A phenylalanine stands out from a helix of the target, the Tsi6 domain-containing protein from Agarivorans, with small, polar and acidic side chains on the neighbouring turns. The binder is a nanobody modelled against this surface.

Target sequence: MNYSKLSASSGLALVEFSKKNISSIEEAIYDSILAQLTFISDEAKQGRNPRTSLPKGKTFTYGVLASRNFASPEELKLKGLLDEVTSHLYPEDYQ

Starting nanobody: EVQLVESGGGLVQPGGSLRLSCAASGRTFSSNFMGWYRQAPGKGRELVAGIDSLGDPIGYADSVKGRFTISRDNAKNTLYLQMNSLRPEDTAVYYCAFSTRDSSSPEVKFFIYWGQGTLVTVSS

This is the structural model for those sequences.
Amino acid sequence: MNYSKLSASSGLALVEFSKKNISSIEEAIYDSILAQLTFISDEAKQGRNPRTSLPKGKTFTYGVLASRNFASPEELKLKGLLDEVTSHLYPEDYQ
Amino acid sequence: EVQLVESGGGLVQPGGSLRLSCAASGRTFSSNFMGWYRQAPGKGRELVAGIDSLGDPIGYADSVKGRFTISRDNAKNTLYLQMNSLRPEDTAVYYCAFSTRDSSSPEVKFFIYWGQGTLVTVSS
């Protein structure tokens, strides 16, 4: 896992996602994605694998939340930032 | 449970300074993200500044770079925002936010706790 790239991508996603008007996305969905990004960014910056903090067989859910709830052009740009985070968080899926 | 209380808001003239504080009651969050957000009338909430568990800033909104400084005191479980060179566009309700995860159940859940907000008004 490339922690420098994961930290950079999750940090960018966090900042850009935080600029979004919260009323345009359901609050519970917004809060869940934001909390996951803050956790991933904090762990990656410290050189720790965020996935090891999850129970066995569990994955982060921000991708599914975005896939189900994002549709506008601006929302799809944010989803692209989340997809970039996923590429560094699950690099084995991007060989 | 975590409860967050902001303080330090008020009325200040343009060019003035304020220092915001956010004290958490309950558990210590020395390993979690903390951040300041603001919401101006008729607008959505936006990130002003974030800080990681090591006390390193994650980022500042472009509009506040060089004027605002985020810091935290993990021993006091308190988040700070030093606001200098204040301008009318900084007028907003400022919220602190602490992120955490809850692994006390079979499912790991990620939360953000929000404070009640403190009003900052910059007006001549």

Every structure and outcome here reflects a computer prediction of the interface, not a laboratory measurement. Residues are numbered sequentially along each chain, not by an antibody scheme. All substitutions are in the binder, and each mutant is made from the incumbent, the best design so far.

## Mutant 1: Asn32 and Ser105

Is the mutant with asparagine 32 to tyrosine and serine 105 to glycine predicted to bind less well than the starting design?

No, it is predicted to bind better and becomes the incumbent. In CDR1, Asn32 only grazes target Asp42, whereas Tyr32 rests against target Thr38 and Phe39 and hydrogen-bonds to the backbone of Ala35. Position 105, in CDR3, has no stable contact before or after. The tyrosine looks the likelier contributor, but the substitutions arrive together, and both are carried forward.

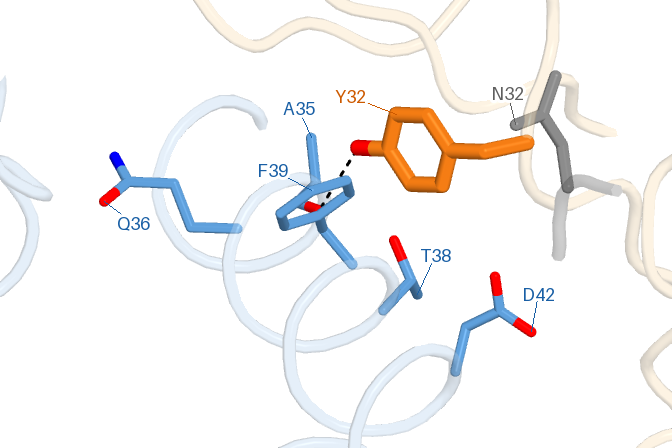
Asparagine 32 to tyrosine, with the old side chain gray, the new one orange, and target Ala35, Thr38, Phe39 and Asp42 blue. These views use one predicted model apiece and draw its polar contacts as dashes; the description keeps to bonds found in a majority of the models.

## Mutant 2: Tyr32

If tyrosine 32 were changed to leucine, would predicted binding suffer?

Yes, predicted binding would suffer, so Tyr32 stays. Leucine still meets target Phe39 but gives up Thr38 and the hydrogen bond to Ala35, although binder Phe33 gains contact with target Leu14. A shorter side chain without a hydroxyl apparently does only part of tyrosine's job.

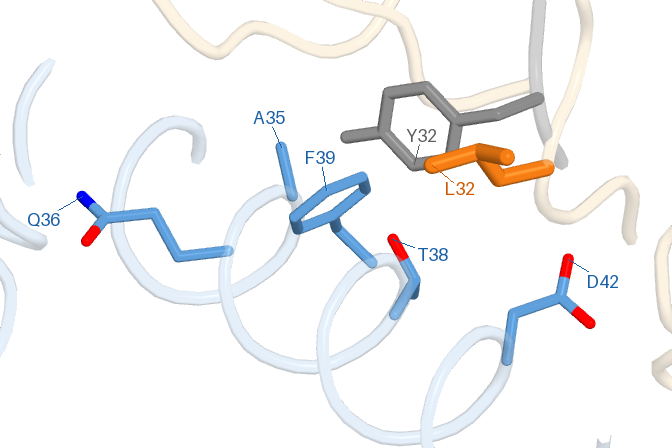
Tyrosine 32 to leucine, beside target Ala35, Thr38 and Phe39.

## Mutant 3: Arg101

What does arginine 101 to histidine do to modelled binding?

It impairs modelled binding and is dropped. Either side chain at this CDR3 position lies against target Phe39. The mutant even adds contact between binder Ser103 and target Pro55, and a backbone hydrogen bond between binder Gly105 and target Lys58. The contacts do not explain the decline.

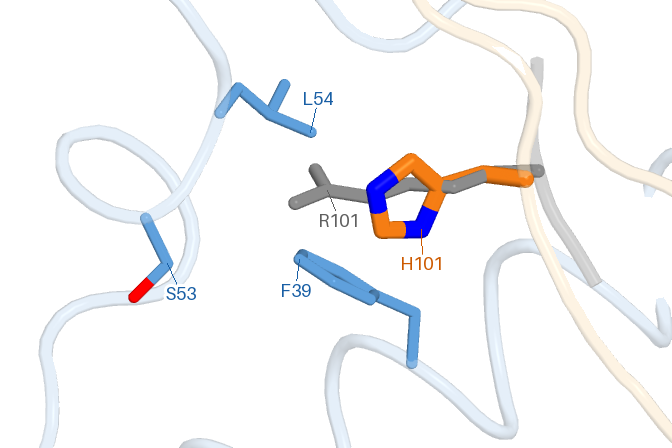
Arginine 101 to histidine, near target Phe39, Ser53 and Leu54.

## Mutant 4: Tyr32 and Ile112

Do tyrosine 32 to histidine and isoleucine 112 to lysine make this a weaker binder in the prediction?

Yes, it is predicted to be far weaker, and neither is kept. In the incumbent, Tyr32 reaches target Ala35, Thr38 and Phe39, while Ile112 in CDR3 leans on target Leu34. The mutant cannot be placed reliably, so its contacts are unknown. The smaller ring, the charge at a hydrophobic contact, or both could be responsible.

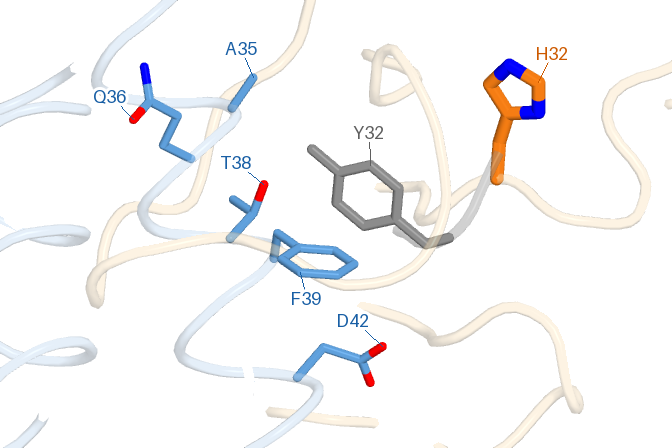
Tyrosine 32 to histidine, with the mutant laid onto the earlier design's pose by target Ala35, Thr38 and Phe39.

## Mutant 5: Tyr32

Is the tyrosine 32 to arginine mutant expected to bind less well than the incumbent?

Yes, it is expected to bind less well and is set aside. Arg32 merely brushes target Asp42, abandoning tyrosine's contacts with target Ala35, Thr38 and Phe39, while binder Phe33 picks up target Leu14. No salt bridge forms despite the nearby acid, so the flexible cation seems to offer little in exchange for the ring.

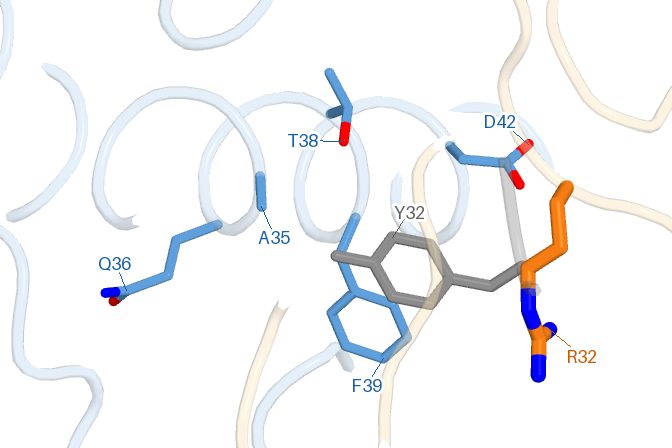
Tyrosine 32 to arginine, with target Ala35, Thr38, Phe39 and Asp42.

## Mutant 6: Arg101 and Ile112

With arginine 101 to leucine and isoleucine 112 to arginine, would computed binding suffer?

Yes, computed binding would suffer greatly, and the incumbent stands. Leu101 keeps the contact with target Phe39, and Arg112 touches target Asp31 as well as Leu34. Binder Ser103 gains target Pro55, but binder Ser99 loses its hydrogen bond to target Thr38. That loss or a charge beside target Leu34 may be costly, though neither substitution can be blamed alone.

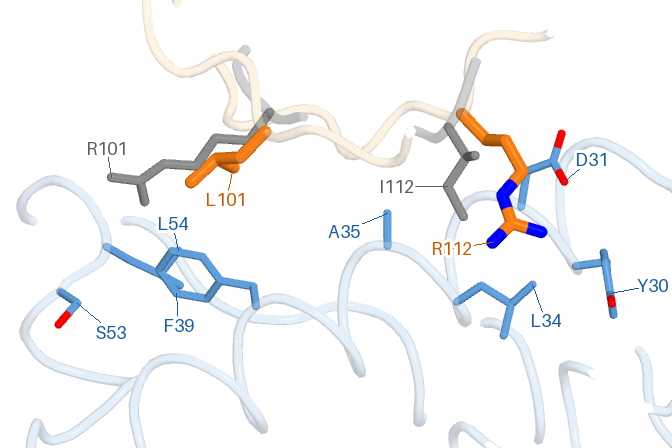
Isoleucine 112 to arginine and arginine 101 to leucine, with target Asp31, Leu34 and Phe39.

## Mutant 7: Ser99

What does serine 99 to phenylalanine do to predicted binding?

It greatly enhances predicted binding, and this mutant becomes the incumbent. Ser99, in CDR3, hydrogen-bonds to target Thr38, whereas the phenyl ring spreads across target Leu34, Ala35 and Thr38. Covering this largely nonpolar patch probably more than repays the lost bond.

Elsewhere, backbone hydrogen bonds form between binder Arg45 and target Ser18 and between binder Gly105 and target Lys58. Binder Ser103 meets target Pro55, while binder Phe110 leaves target Leu54.

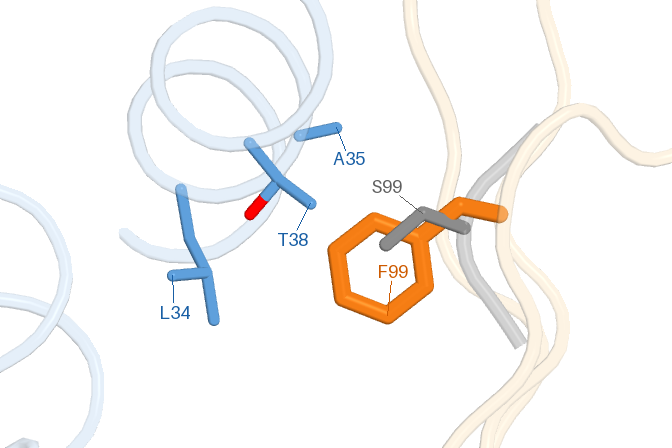
Serine 99 to phenylalanine, beside target Leu34, Ala35 and Thr38.

## Mutant 8: Phe99

Does phenylalanine 99 to isoleucine make the nanobody a weaker binder in the model?

Yes, far weaker in the model, so Phe99 remains. Isoleucine touches target Ala35 and Thr38 but misses Leu34. Binder Arg45 loses its bond to target Ser18 and binder Glu107 leaves target Thr61, although binder Leu54 gains target Gln46. Hydrophobicity without the ring's reach appears insufficient.

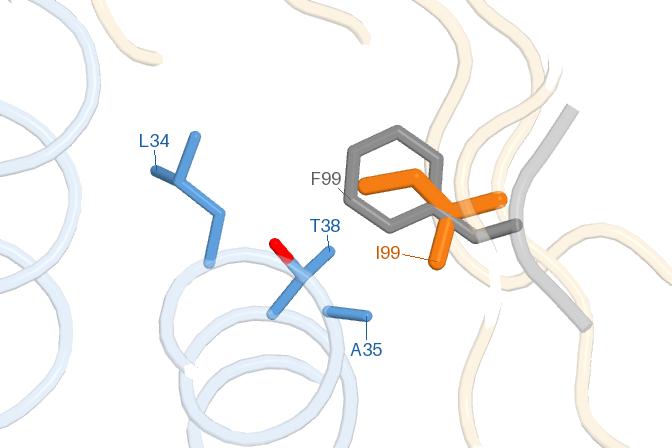
Phenylalanine 99 to isoleucine, with target Leu34, Ala35 and Thr38.

## Mutant 9: Ile112

Is the isoleucine 112 to valine mutant predicted to bind less well than the incumbent?

Yes, it is predicted to bind less well and is not kept. Ile112 now spans target Asp31, Leu34 and Ala35, but valine, one carbon smaller, retains only Asp31. Binder Ser103, Gly105 and Glu107 also lose contacts, while binder Tyr32 and Phe110 regain target Thr38 and Leu54, respectively. The extra carbon probably helps seat CDR3 against the helix.

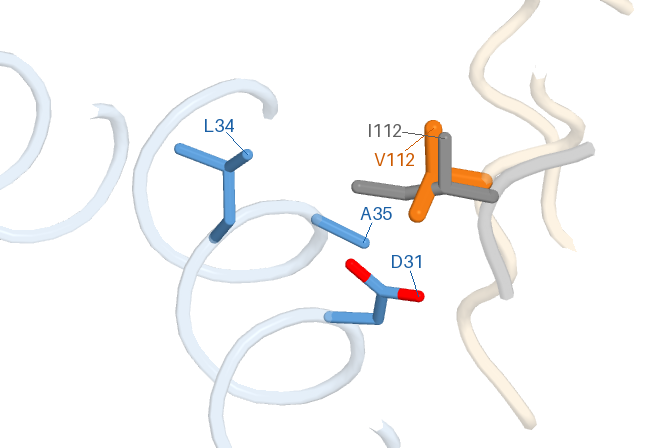
Isoleucine 112 to valine, near target Asp31, Leu34 and Ala35.

## Mutant 10: Tyr32 and Phe110

If tyrosine 32 to leucine were combined with phenylalanine 110 to tyrosine, would modelled binding suffer?

Yes, modelled binding would suffer severely, and both are discarded. The incumbent's Tyr32 engages target Ala35 and Phe39, while Phe110 in CDR3 nestles among target Ala35, Gln36, Phe39 and Phe60. No trustworthy arrangement emerges for the mutant. Leu32 is unfavorable alone in mutant 2, and a hydroxyl at 110 might add crowding, but its effect is not isolated.

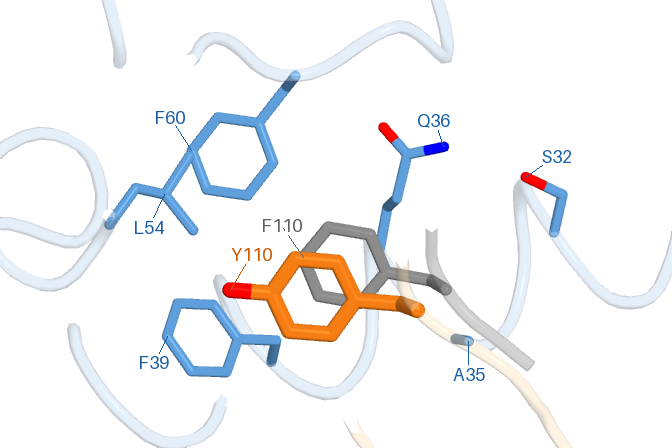
Phenylalanine 110 to tyrosine, with the mutant laid onto the earlier design's pose among target Ala35, Gln36, Phe39 and Phe60.

## Mutant 11: Tyr32 and Arg101

What do tyrosine 32 to arginine and arginine 101 to leucine do to computed binding?

They sharply impair computed binding, leaving the incumbent in place. Both original side chains touch target Phe39 and hydrogen-bond to the target backbone, Tyr32 at Ala35 and Arg101 at Ser53. The mutant's placement is too uncertain to read. Disturbing both neighbours of that target ring is a plausible cause, with each one's share unknown.

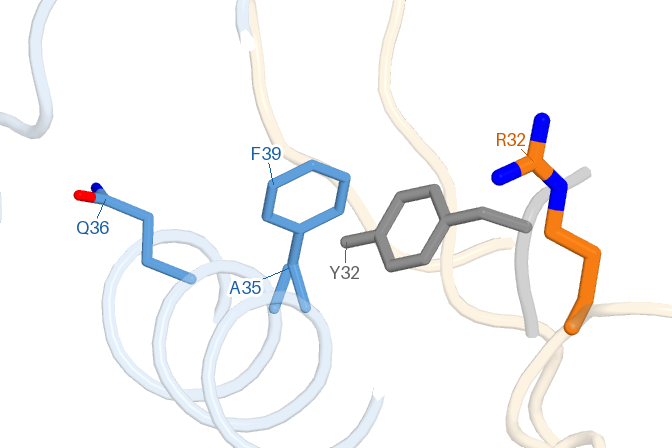
Tyrosine 32 to arginine, with target Ala35, Gln36 and Phe39.

## Mutant 12: Ile112

Is isoleucine 112 to aspartate expected to make this a weaker binder?

Yes, a much weaker one is expected, and Ile112 stays. Isoleucine covers target Asp31, Leu34 and Ala35, while the aspartate mutant settles into no dependable position. A carboxylate here would probably repel target Asp31 and be poorly solvated against its nonpolar neighbours.

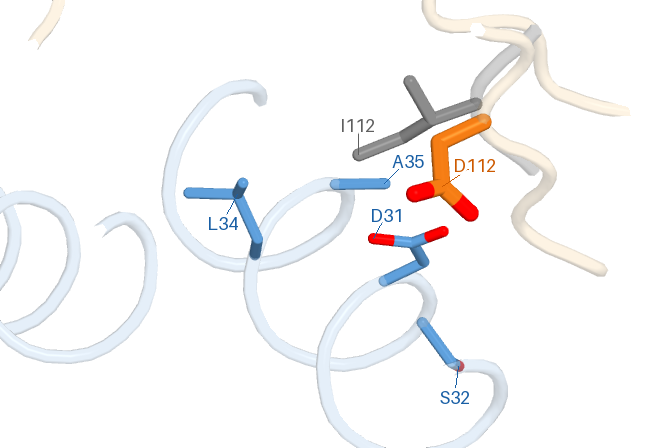
Isoleucine 112 to aspartate, with the mutant laid onto the earlier design's pose by target Asp31, Leu34 and Ala35.

## Mutant 13: Phe99

Does the phenylalanine 99 to valine mutant bind less well than the incumbent in the prediction?

Yes, it is predicted to bind far less well and is dropped. Like isoleucine, valine keeps target Ala35 and Thr38 but falls short of Leu34. The contacts that binder Arg45, Ser103 and Gly105 gain with Phe99 disappear, though binder Phe110 recovers target Leu54. Both branched replacements suggest that this patch suits a broad ring.

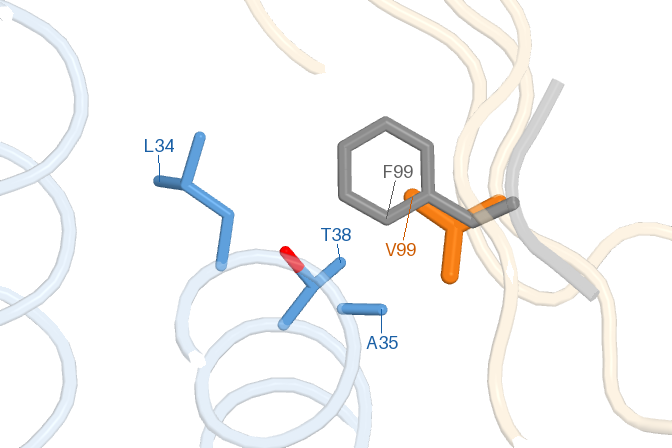
Phenylalanine 99 to valine, beside target Leu34, Ala35 and Thr38.

## Mutant 14: Phe110

If phenylalanine 110 were changed to leucine, would predicted binding suffer?

Yes, predicted binding would suffer badly, so Phe110 is retained. The nanobody adopts a different orientation, with Leu110 against target Ser18 instead of among Ala35, Gln36, Phe39 and Phe60. The aromatic ring, sitting beside the target's own phenylalanines, may be what fixes the binder's position.

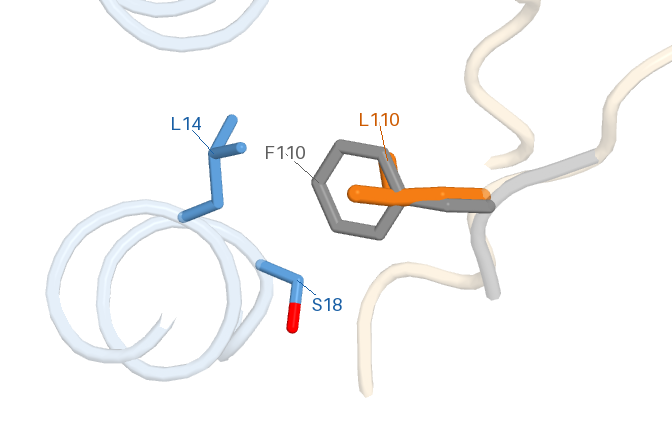
Phenylalanine 110 to leucine, with the old binder laid onto the new pose near target Leu14 and Ser18.

## Mutant 15: Tyr32

How does tyrosine 32 to threonine affect modelled binding?

It strongly impairs modelled binding and is not carried forward. Threonine scarcely reaches target Asp42 and loses both target Phe39 and the bond to Ala35. Binder Arg101, Ser103 and Glu107 also release target Ser53, Pro55 and Thr61, respectively. A hydroxyl on so short a side chain seemingly cannot stand in for one at the tip of a ring.

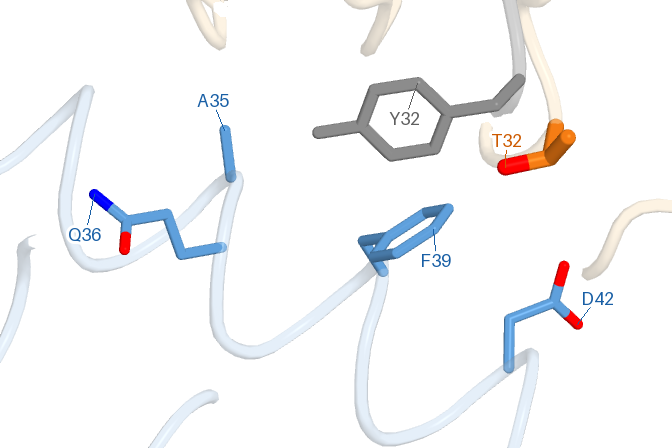
Tyrosine 32 to threonine, with target Ala35, Phe39 and Asp42.

## Mutant 16: Arg101

Does arginine 101 to tyrosine make this a weaker binder in the computation?

No, computed binding is about the same, and the incumbent keeps Arg101. Arginine lies on target Phe39 and bonds to the backbone of target Ser53, whereas tyrosine only skims these and Pro55. Binder Arg45 rearranges its bond to target Ser18 and gains Lys20, while binder Glu107 and Trp114 leave target Thr61 and Asp31, respectively. Arginine's contacts thus seem dispensable here, and histidine's cost in an earlier incumbent remains unexplained.

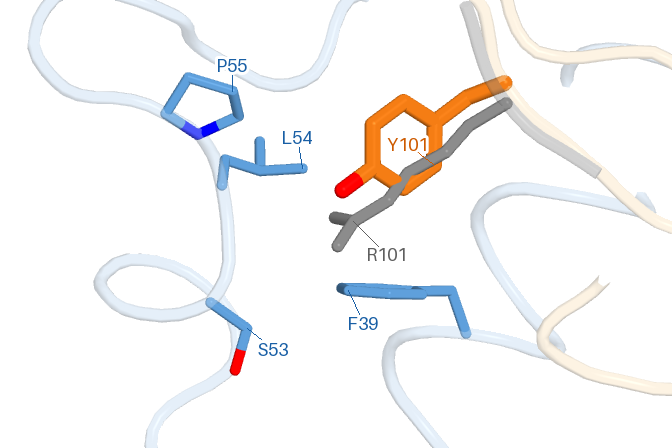
Arginine 101 to tyrosine, near target Phe39, Ser53 and Pro55.

## Mutant 17: Phe110

Is the phenylalanine 110 to threonine mutant expected to bind less well than the incumbent?

Yes, it is expected to bind far less well and is discarded. The binder again shifts, trading the ring's contacts with target Ala35, Gln36, Phe39 and Phe60 for a glancing touch between Thr110 and target Ser18. Small, polar threonine presumably cannot fill the space the ring leaves.

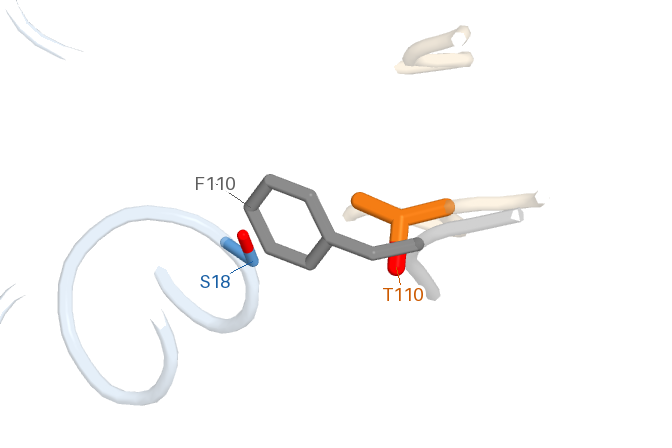
Phenylalanine 110 to threonine, with the old binder laid onto the new pose by target Ser18.

## Mutant 18: Ile112

If isoleucine 112 were changed to histidine, would modelled binding suffer?

Yes, modelled binding would suffer heavily, and the incumbent holds. Isoleucine's fit against target Asp31, Leu34 and Ala35 gives way to a complex too uncertain to interpret. A flat, polar imidazole is probably a poor match for a spot that suits an aliphatic side chain.

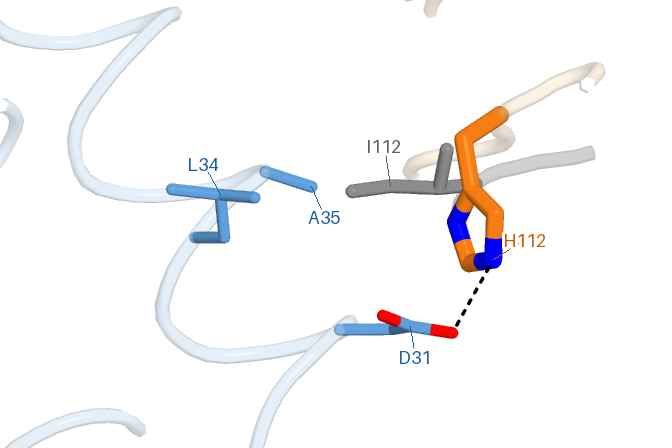
Isoleucine 112 to histidine, with target Asp31, Leu34 and Ala35.

## Mutant 19: Asp52

What does aspartate 52 to asparagine do to predicted binding?

It enhances predicted binding, and the mutant becomes the incumbent. Asp52, in CDR2, has no lasting target contact, whereas Asn52 rests against target Asp42. Binder Ser53 gains a hydrogen bond to that same acid, binder Leu54 meets target Gln46, and binder Phe110 regains target Leu54. The two aspartates lie close in the starting design, so a neutral amide of similar size probably relieves repulsion and lets CDR2 settle.

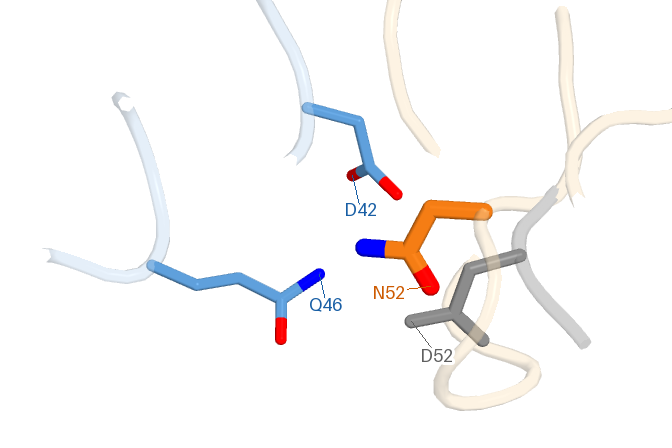
Aspartate 52 to asparagine, beside target Asp42 and Gln46.

## The resulting design

Mutant 19 is the best overall, with a confidently modelled interface and far better predicted binding than the start. It carries asparagine 32 to tyrosine, aspartate 52 to asparagine, serine 99 to phenylalanine and serine 105 to glycine.

Final nanobody: EVQLVESGGGLVQPGGSLRLSCAASGRTFSSYFMGWYRQAPGKGRELVAGINSLGDPIGYADSVKGRFTISRDNAKNTLYLQMNSLRPEDTAVYYCAFFTRDSSGPEVKFFIYWGQGTLVTVSS

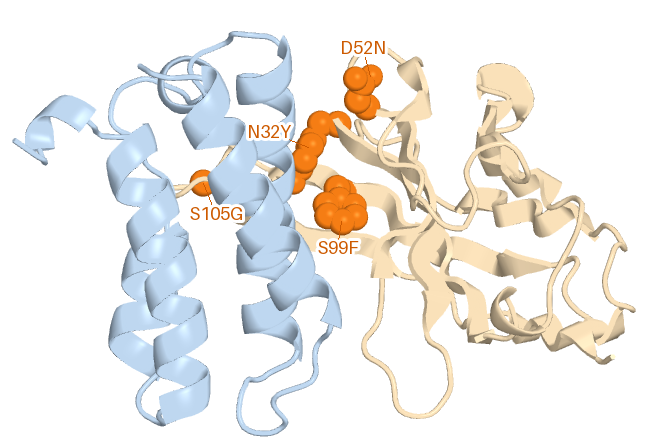
The whole final complex, with the target pale blue, the binder pale orange, and side chains that differ from the start as orange spheres.

## What this target wants

The predictions favor aromatic and hydrophobic cover along the target helix from Asp31 to Phe39. Binder position 110 prefers phenylalanine beside target Phe39 and Phe60, and position 99 a phenylalanine that reaches target Leu34. Binder position 32 prefers tyrosine, which combines ring contact with a hydrogen bond to the target backbone, and position 112 isoleucine against target Leu34 and Ala35. Near target Asp42, neutral asparagine is favored over aspartate at binder position 52. Position 101 accepts arginine or tyrosine, while the separate value of binder Gly105 is untested.

The predictions disfavor smaller, nonaromatic side chains at binder positions 99 and 110, leucine, arginine or threonine at 32, and histidine at 101. They also argue against shortening Ile112 or making it polar or charged, and against placing an acid opposite target Asp31 or Asp42.